The target is an ecotin family protein from Synechococcales.

Target sequence: MAFAGLALGVLLAGQGAARAIPRLDLKPFPAAAAGERRWVIQLPGLLQPSPDPALSPHPADWRVELMVGRTMEVDCNHRRLGGSIKAESLKGWGYTIYRVTAPGPVASTLMACPPNEKPQQAFVTLGGGKPFVVPYNASLPIVLYAPADLEVRWRLWKAEKRQRPAQVL

Starting binder sequence: MIEIEEKGVEKISDNEYKFELKAISSDDELNEAQEKVLDIVEKYLKDNKLSSFYLQSVVIQEETSKPDKKGRLEYLITVEALKRQQ

The two are predicted to dock like this:
């Protein structure tokens, strides 16, 4: 019950509610080229486990989906932007960055929409309908370069806990 | 020199808050800008009895492409806080 021990504990707790979000160092990562923006996503050094017992408790089983697009008015037709996200390795360091390649115009299906359906706002993405999914890495930011008129979104995926045996046929 | 402007806070749900702050900063000072933003967010959570929330993510996006006279860009810094599931 020493006074010094209590005071030290309070100072460390006040300072050190150790911040889960990592320190940011962008020196290895180049500035965005003209017409692009650099996006940085920082996740905690240790993601909280999912409370769902059907999902894996292991931090290594998180994945991060990256989405690039823009919000626009859509009808019943399915819409996509041209282009895709590509992973690139930075020279000399081996860090991974992500970049939109071949961005292009919106493409749409051509269905006659029911007359009672109202257009709605939707986030229309590039990548041809395929999720772009990357590993969770607690040590490094996710750095993505996208055209300046597009937005970046992300979400987490988590593996199921149960591994099922395959059948020998 | 870092300048911080609070842009807004949004209650997404009972379990999620979103904070938006603007920072004017050079790349060399961007970690300090992040830390100042997080200090502001954490103070808000404490002051509003949201101490059960933790910081889930920080997204930093460039809003300007041309640096100012001091080599600084404007950044939008978005912080998400989630309620602990205990």
């Amino acid at each position: 019950m020493a006074f010094a021990g209590l005071a030290l504990g309070v100072l460390l707790a006040g300072q050190g509610a150790a911040r889960a979000i990592p320190r940011l160092d962008l020196k290895p990562f180049p500035a965005a080229a003209a017409g692009e923006r650099r996006w940085v996503i920082q996740l905690p050094g240790l993601l909280q486990p999912s409370p769902d017992p059907a999902l894996s408790p292991h931090p290594a089983d998180w994945r991060v989906e990256l989405m690039v697009g823009r919000t626009m008015e859509v009808d019943c037709n399915h819409r996509r932007l041209g282009g895709s996200i590509k992973a690139e390795s930075l020279k000399g360091w081996g860090y991974t960055i992500y970049r939109v390649t071949a961005p292009g115009p919106v493409a749409s299906t051509l269905m006659a929409c029911p007359p009672n359906e109202k257009p709605q706002q939707a986030f229309v993405t590039l990548g041809g309908g395929k999720p772009f999914v990357v590993p969770y890495n607690a040590s490094l930011p996710i750095v993505l370069y996208a055209p300046a008129d597009l937005e970046v979104r992300w979400r987490l995926w988590k593996a199921e806990k149960r591994q099922r045996p395959a059948q020998v046929l | 020199m870092i300048e911080i402007e609070e842009k807004g806070v949004e209650k997404i749900s009972d379990n999620e808050y979103k904070f938006e702050l603007k920072a004017i900063s050079s790349d060399d000072e961007l970690n300090e800008a992040q830390e100042k933003v997080l200090d502001i967010v954490e103070k808000y959570l404490k002051d509003n009895k949201l101490s059960s929330f933790y910081l889930q993510s920080v997204v930093i996006q460039e809003e300007t492409s041309k640096p100012d006279k001091k080599g600084r860009l404007e950044y939008l810094i978005t912080v998400e806080a989630l309620k602990r599931q205990q």

Nothing here was measured at the bench: all structures and outcomes are computed predictions.

Problem: What happens when Gln61, on the binder's third strand, changes to Trp?

Solution: The mutant scores level with the starting binder, which remains the working design. Gln61 rests against target Trp39, and the larger indole ring keeps that contact while also reaching target Arg37. The extra surface brings no net advantage.

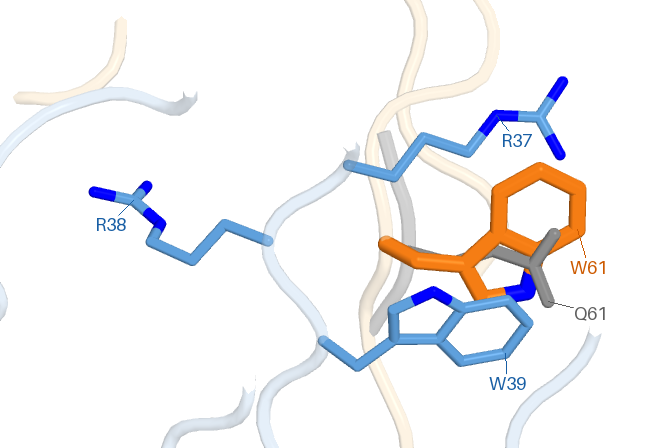
Gln61 to Trp, with the old side chain in gray, the new one in orange, and target Arg37, Arg38 and Trp39 in blue. Dashes in these pictures mark polar contacts in a single prediction; the text goes by what most predictions agree on, which may be fewer bonds.

Problem: How does the binder fare with Glu62 to Gln, one position along the strand?

Solution: It scores above the working design and takes its place. Glu62 forms a salt bridge with target Arg38 and hydrogen bonds with target Arg37 and the Arg38 backbone. Neutral Gln gives up the salt bridge but still lies against Arg38, pairing with it backbone to backbone. It also meets target Ala31 and Ala32 and hydrogen bonds to the Ala32 backbone, while binder Leu30 picks up target Leu26. An amide can donate hydrogen bonds as well as accept them, which may suit this target loop better than a carboxylate does.

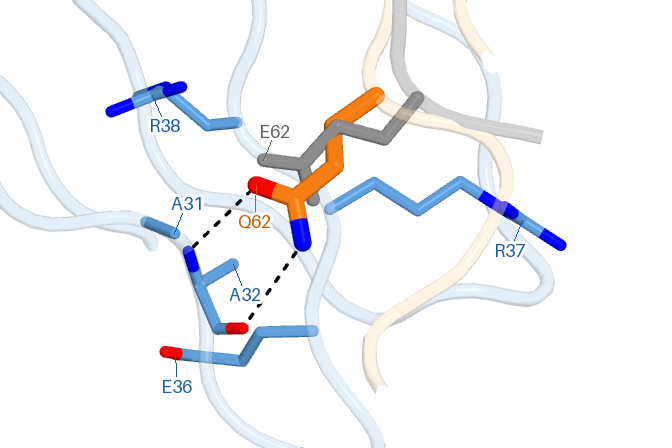
Glu62 to Gln, beside target Ala31, Ala32, Glu36, Arg37 and Arg38.

Problem: With Gln62 in place, what is the effect of Asp27 to Trp in a binder loop?

Solution: This mutant scores far below the working design. Asp27 makes a salt bridge with target Arg38, whereas Trp only grazes target Leu26 and Lys27. Binder Gln62 also stops resting on Arg38, and binder Glu35 loses its backbone hydrogen bond to target Arg19. With Glu62 already gone, Asp27 is probably an important charge partner for Arg38, a role an aromatic ring cannot fill.

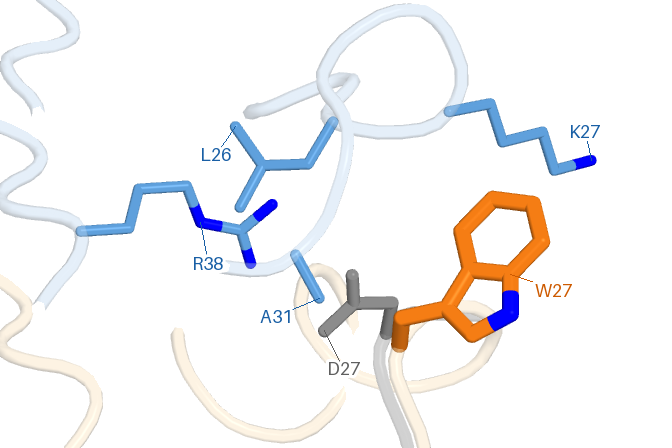
Asp27 to Trp, with target Leu26, Lys27, Ala31 and Arg38.

Problem: Leu38 sits in the binder's first helix. What follows from Leu38 to Tyr?

Solution: The result scores far below the working design. Leu38 lies against target Arg19 and Ile21, but Tyr keeps only Ile21. Nearby, binder Glu35 loses both its salt bridge and its backbone hydrogen bond to Arg19. The bulky, rigid ring may fit poorly between the helix and this target loop.

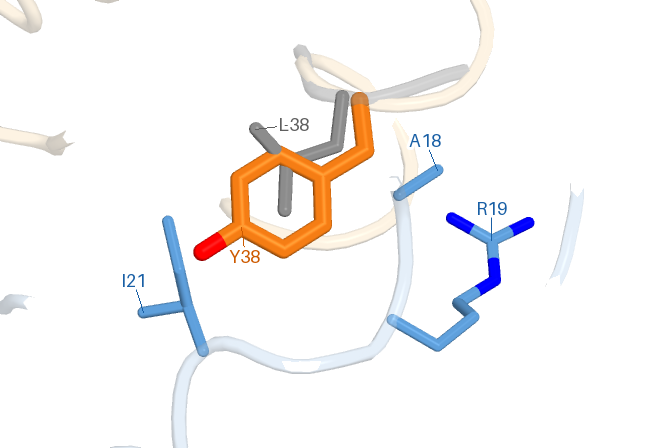
Leu38 to Tyr, near target Ala18, Arg19 and Ile21.

Problem: What does Gln56 to Lys do on the binder's third strand?

Solution: It scores below the working design. Gln56 only brushes the target, at Ile21, Gln42, Leu43, Pro44, Leu47 and Leu156, and Lys does the same except at Leu47. So small a difference in contacts explains little, though a charge may be unwelcome in these mostly nonpolar surroundings.

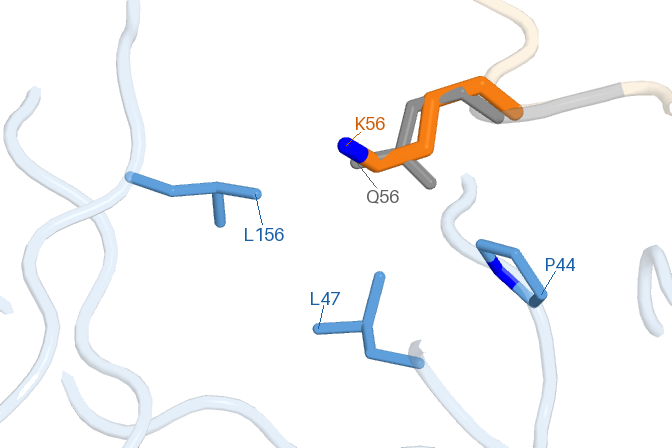
Gln56 to Lys, with target Pro44, Leu47 and Leu156.

Problem: How does Leu55 to Trp, at the neighboring binder position, compare?

Solution: The mutant scores far below the working design. Leu55 makes only glancing contact with target Ile21 and Pro44, while Trp presses against both and against target Arg19. These added contacts do not account for the drop. One possibility is that the indole is too large to be accommodated without strain.

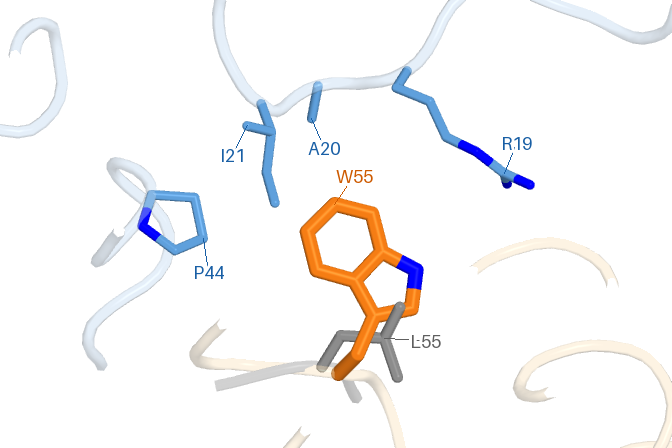
Leu55 to Trp, among target Arg19, Ala20, Ile21 and Pro44.

Problem: On the same binder strand, what comes of Ser57 to Val?

Solution: Val scores far below the Ser of the working design. Either side chain sits against target Trp154, but with Val, binder Gln56 settles onto target Pro44 and binder Tyr54 leaves target Gln48. This suggests that a branched side chain shifts the strand where a small one fits, although losing the hydroxyl could also matter.

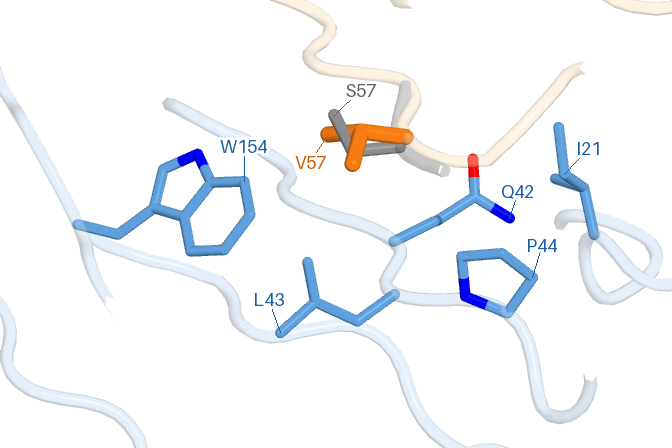
Ser57 to Val, with target Ile21, Gln42, Leu43, Pro44 and Trp154.

Problem: What does Gln61 to Trp do now that the binder carries Gln62?

Solution: This time it scores below the working design. Trp again adds target Arg37 to the contact with target Trp39. However, binder Gln62 loses its packing and hydrogen bond with target Ala32, along with its backbone pairing to target Arg38. The large ring seems to disturb contacts that arrived with Gln62, which would explain why the same change is harmless in the starting binder.

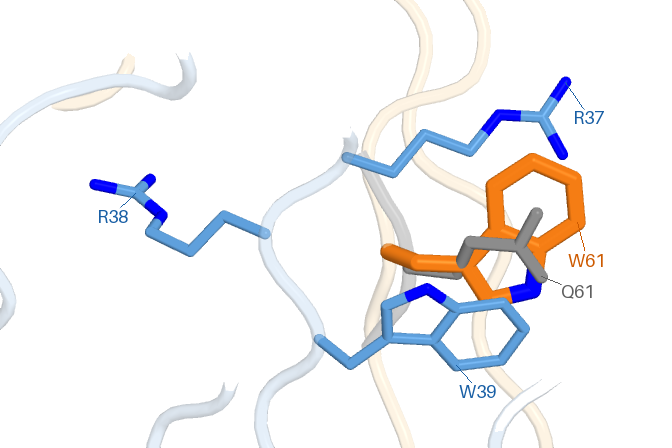
Gln61 to Trp, shown with target Arg37, Arg38 and Trp39.

Problem: Where does Gln62 to Met leave the binder?

Solution: It scores far below the working design. Met still touches target Ala32, and its backbone hydrogen bonds to target Arg37 and Arg38. Gone are the hydrogen bond to the Ala32 backbone and the packing against target Ala31 and Arg38. Since Met is similar in size to Gln, the polar amide is probably what this site favors.

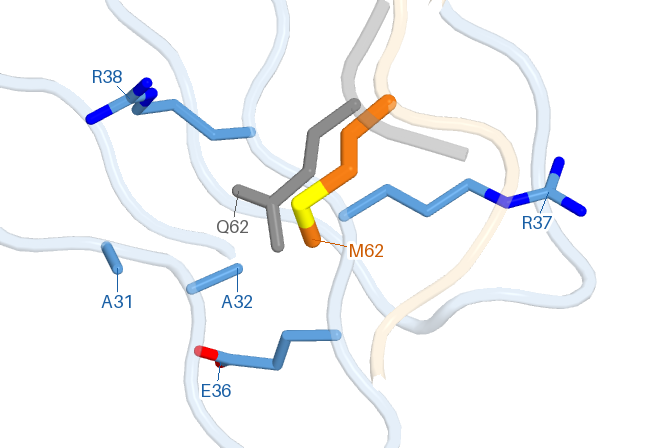
Gln62 to Met, alongside target Ala31, Ala32, Glu36, Arg37 and Arg38.

Problem: What is the outcome of Gln61 to Met in the binder?

Solution: The mutant scores above the working design, so Met61 is carried forward with Gln62. Met lies against both Arg37 and Trp39 of the target, where Gln reaches only Trp39. Binder Ser65 gains a contact with target Ala33, although binder Leu30 leaves target Leu26, and binder Asn31 loses its contact with target Arg23 and its hydrogen bond to the target Leu24 backbone. Trp also reaches Arg37, so that contact alone is not enough. Flexible Met probably covers the patch without displacing Gln62.

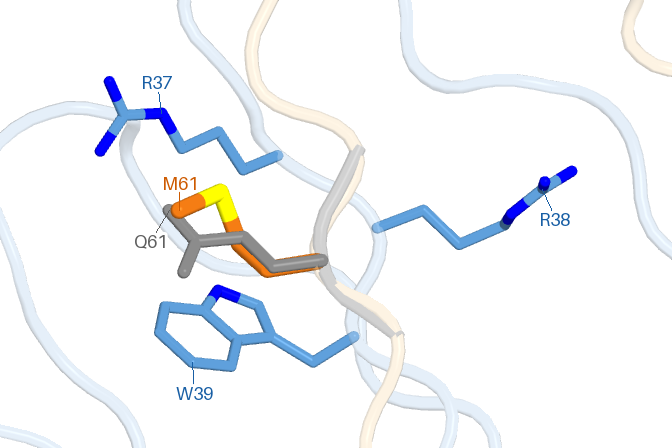
Gln61 to Met, next to target Arg37, Arg38 and Trp39.

Problem: How does the binder respond to Gln56 to Gly, which removes a side chain?

Solution: It scores about the same as the working design, which is kept. Gly stays loosely near target Ile21, Leu43 and Pro44 and drops the other faint contacts of Gln, while binder Leu30 regains target Leu26. The Gln side chain appears to contribute little, so the earlier result with Lys more likely reflects what Lys introduces.

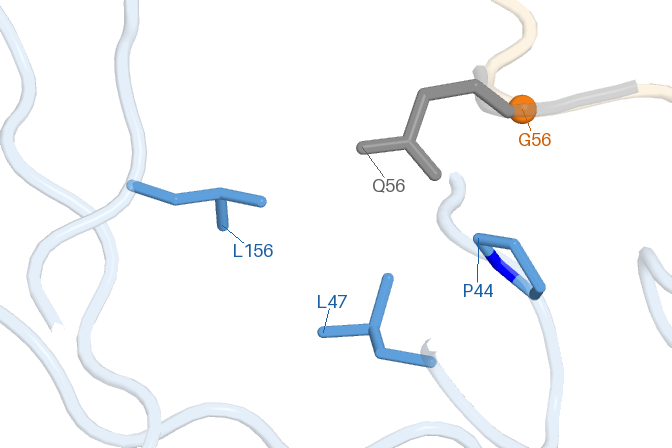
Gln56 to Gly, with target Pro44, Leu47 and Leu156.

Problem: What is the effect of Tyr54 to Leu on the binder's third strand?

Solution: The two versions score alike, and Tyr stays. Its ring leans on target Gln48, which the shorter Leu hardly reaches, and in the mutant binder Leu30 again meets target Leu26. The Gln48 contact looks dispensable, so its loss is unlikely to be the whole explanation for Ser57 to Val.

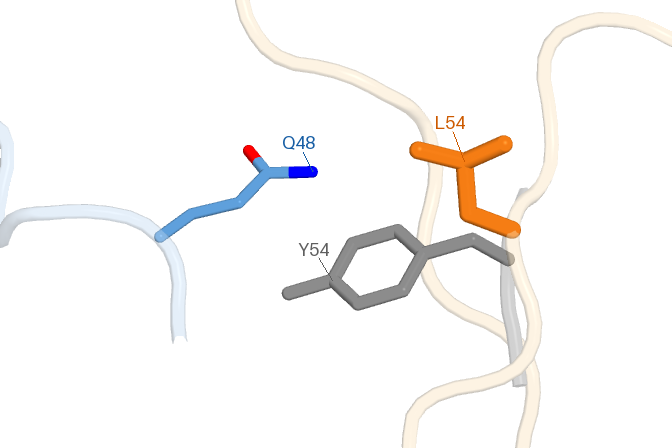
Tyr54 to Leu, beside target Gln48.

Problem: How does the binder fare with Leu55 to Ile?

Solution: This mutant scores on a par with the working design and is not adopted. Ile sits more firmly against target Ile21 than Leu does. In the helix, binder Leu30 and Asn31 recover contacts with target Leu26, Arg23 and the Leu24 backbone, while binder Gln34 comes away from Leu24. Set beside the Trp result, this suggests that position 55 accepts a different shape if the size stays similar.

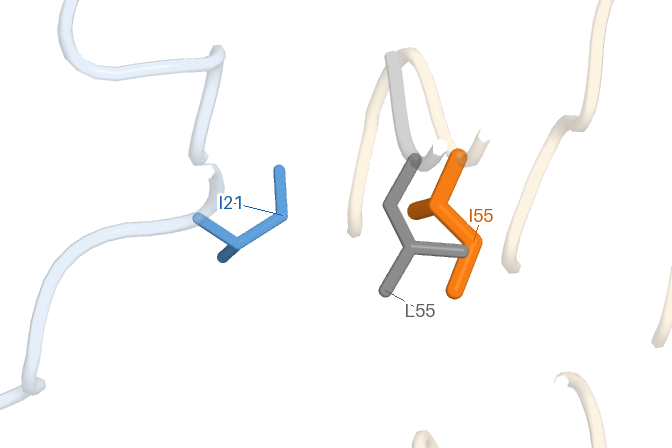
Leu55 to Ile, near target Ile21.

Problem: Glu42 to Lys reverses a charge in the binder's first helix. What happens?

Solution: The mutant scores level with the working design, which stands. Glu42 rests on target Arg19 and forms a salt bridge with it, whereas Lys ends up near the like charge of target Arg23. Binder Glu35 loses its own bridge to Arg19, and binder Asn31 and Gln34 leave target Leu24. In exchange, Asn31 hydrogen bonds to target Asp25 and the target Leu26 backbone, and binder Leu30 meets Leu26. These new contacts may offset the losses.

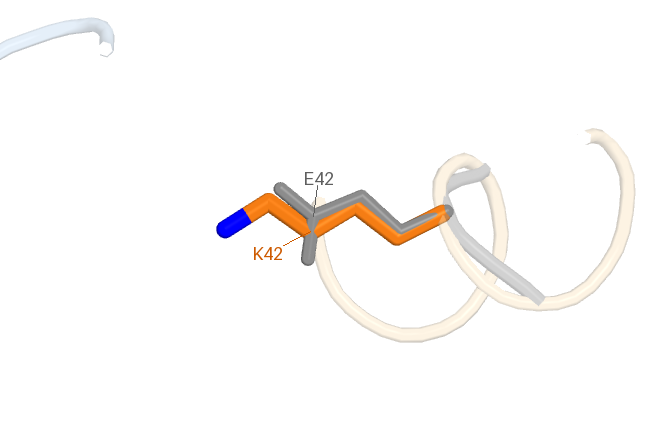
Glu42 to Lys, with the old binder laid onto the new pose and no target residue close enough to be drawn.

Problem: What about Glu42 to Ser, a small polar residue at that binder position?

Solution: It scores much the same, leaving the working design unchanged. Ser has no lasting contact with the target. Target Arg19 also loses its packing with binder Leu38 and its salt bridge with binder Asp39, and binder Gln34 leaves target Leu24. With nothing gained in return, these Arg19 interactions seem to add little to predicted binding.

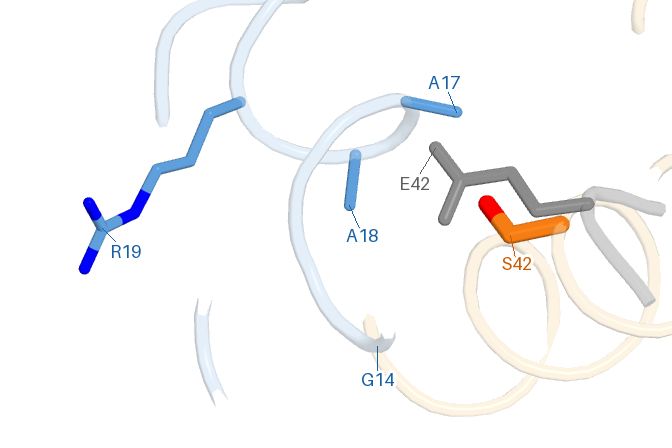
Glu42 to Ser, with target Gly14, Ala17, Ala18 and Arg19.

Problem: What does Leu38 to Pro do within the binder's helix?

Solution: Pro scores even with Leu, and the working design keeps Leu. In this design Leu38 touches target Arg19, while Pro makes no consistent contact. Binder Glu35 and Asp39 lose their salt bridges to Arg19, and binder Asn31 trades target Leu24 for a hydrogen bond to target Asp25. Binder Asp27 and Leu30 gain target Ala31 and Leu26, respectively. Proline usually strains a helix, so the tolerance is surprising. It hints that Tyr suffers from its bulk more than from lost Arg19 contacts, though Tyr is tested in an earlier design.

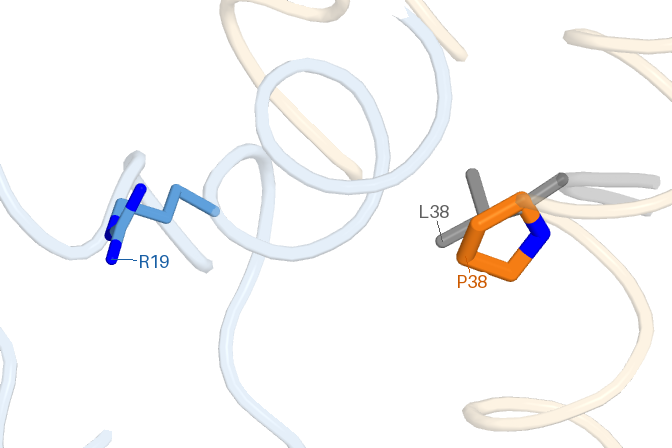
Leu38 to Pro, beside target Arg19.

Problem: How does Glu42 to Gln, which keeps the binder side chain's shape but removes its charge, turn out?

Solution: It scores neither above nor below the working design, so Glu remains. The new Gln gives up target Arg19 and finds no stable partner. As with Lys, binder Glu35 loses its Arg19 bridge and the helix exchanges contacts with target Leu24 for target Asp25 and Leu26. Lys, Ser and Gln together imply that this position does not need an acid.

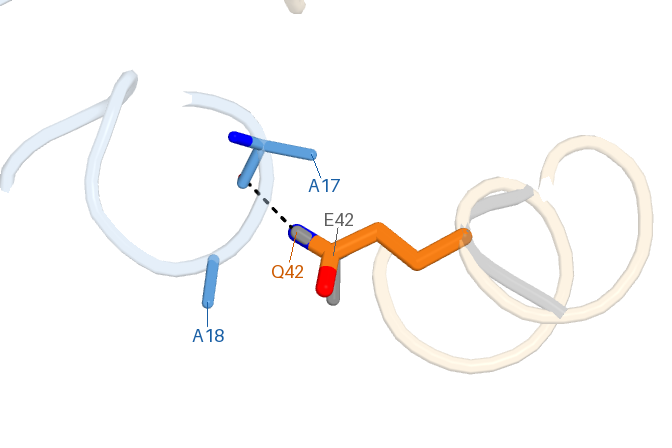
Glu42 to Gln, with the old binder laid onto the new pose, near target Ala17 and Ala18.

Problem: Back on the binder's third strand, what follows from Met61 to His?

Solution: The mutant scores far below the working design. His keeps the contact with target Trp39 but loses target Arg37, and binder Gln62 loses target Ala31 and its hydrogen bond to the target Ala32 backbone. Binder Gln34 trades packing on target Leu24 for a hydrogen bond to the target Pro22 backbone, while binder Asn31 bonds to the Leu24 backbone and binder Leu38 meets target Ile21. Those gains do not compensate. Like Trp, a rigid ring here seems to unsettle Gln62, and His also covers less of the patch.

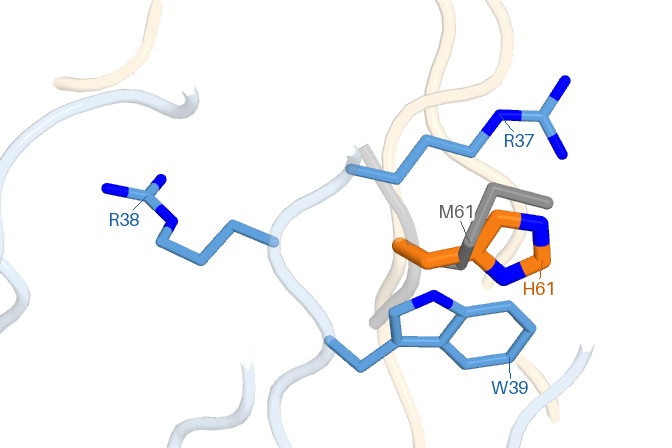
Met61 to His, with target Arg37, Arg38 and Trp39.

The best design overall carries Glu62 to Gln and Gln61 to Met. It scores above the starting binder, and its interface is predicted with confidence.

Final binder sequence: MIEIEEKGVEKISDNEYKFELKAISSDDELNEAQEKVLDIVEKYLKDNKLSSFYLQSVVIMQETSKPDKKGRLEYLITVEALKRQQ

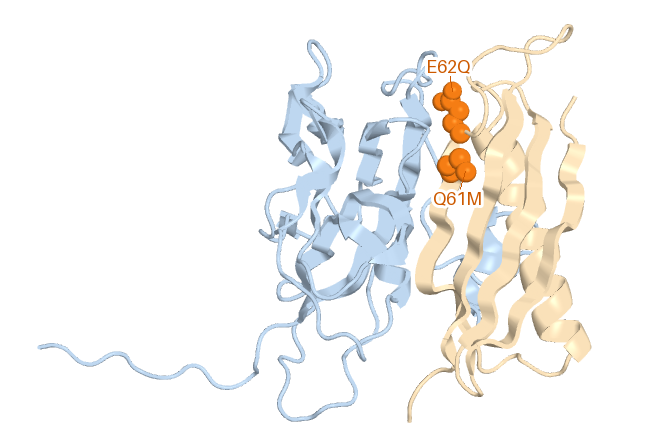
The whole final complex, with the target in pale blue, the binder in pale orange, and the changed side chains, Met61 and Gln62, as orange spheres.

The predictions favor a binder whose third strand pairs with the target's strand, with binder Val58, Ile60 and Gln62 bonding backbone to backbone with target Gln42, Val40 and Arg38. Binder Val58 also covers target Ile21, and binder Val59 covers target Ile41 and Trp154, although no mutant tests positions 58 to 60. Binder position 61 does best with flexible, nonpolar Met across target Arg37 and Trp39, and position 62 with an amide that reaches the target Ala32 backbone. The predictions also favor keeping small Ser57 against target Trp154 and acidic Asp27 opposite target Arg38.

In the binder, they disfavor rings at position 61 next to Gln62, Met at 62, Val at 57, Lys at 56, and large aromatics at 27, 38 and 55. Binder position 42 tolerates every replacement tried, and Leu54, Ile55, Gly56 and Pro38 each make little difference. The helix's salt bridges to target Arg19 appear to matter much less for predicted binding than a close fit around target Ala32, Arg37, Arg38 and Trp39.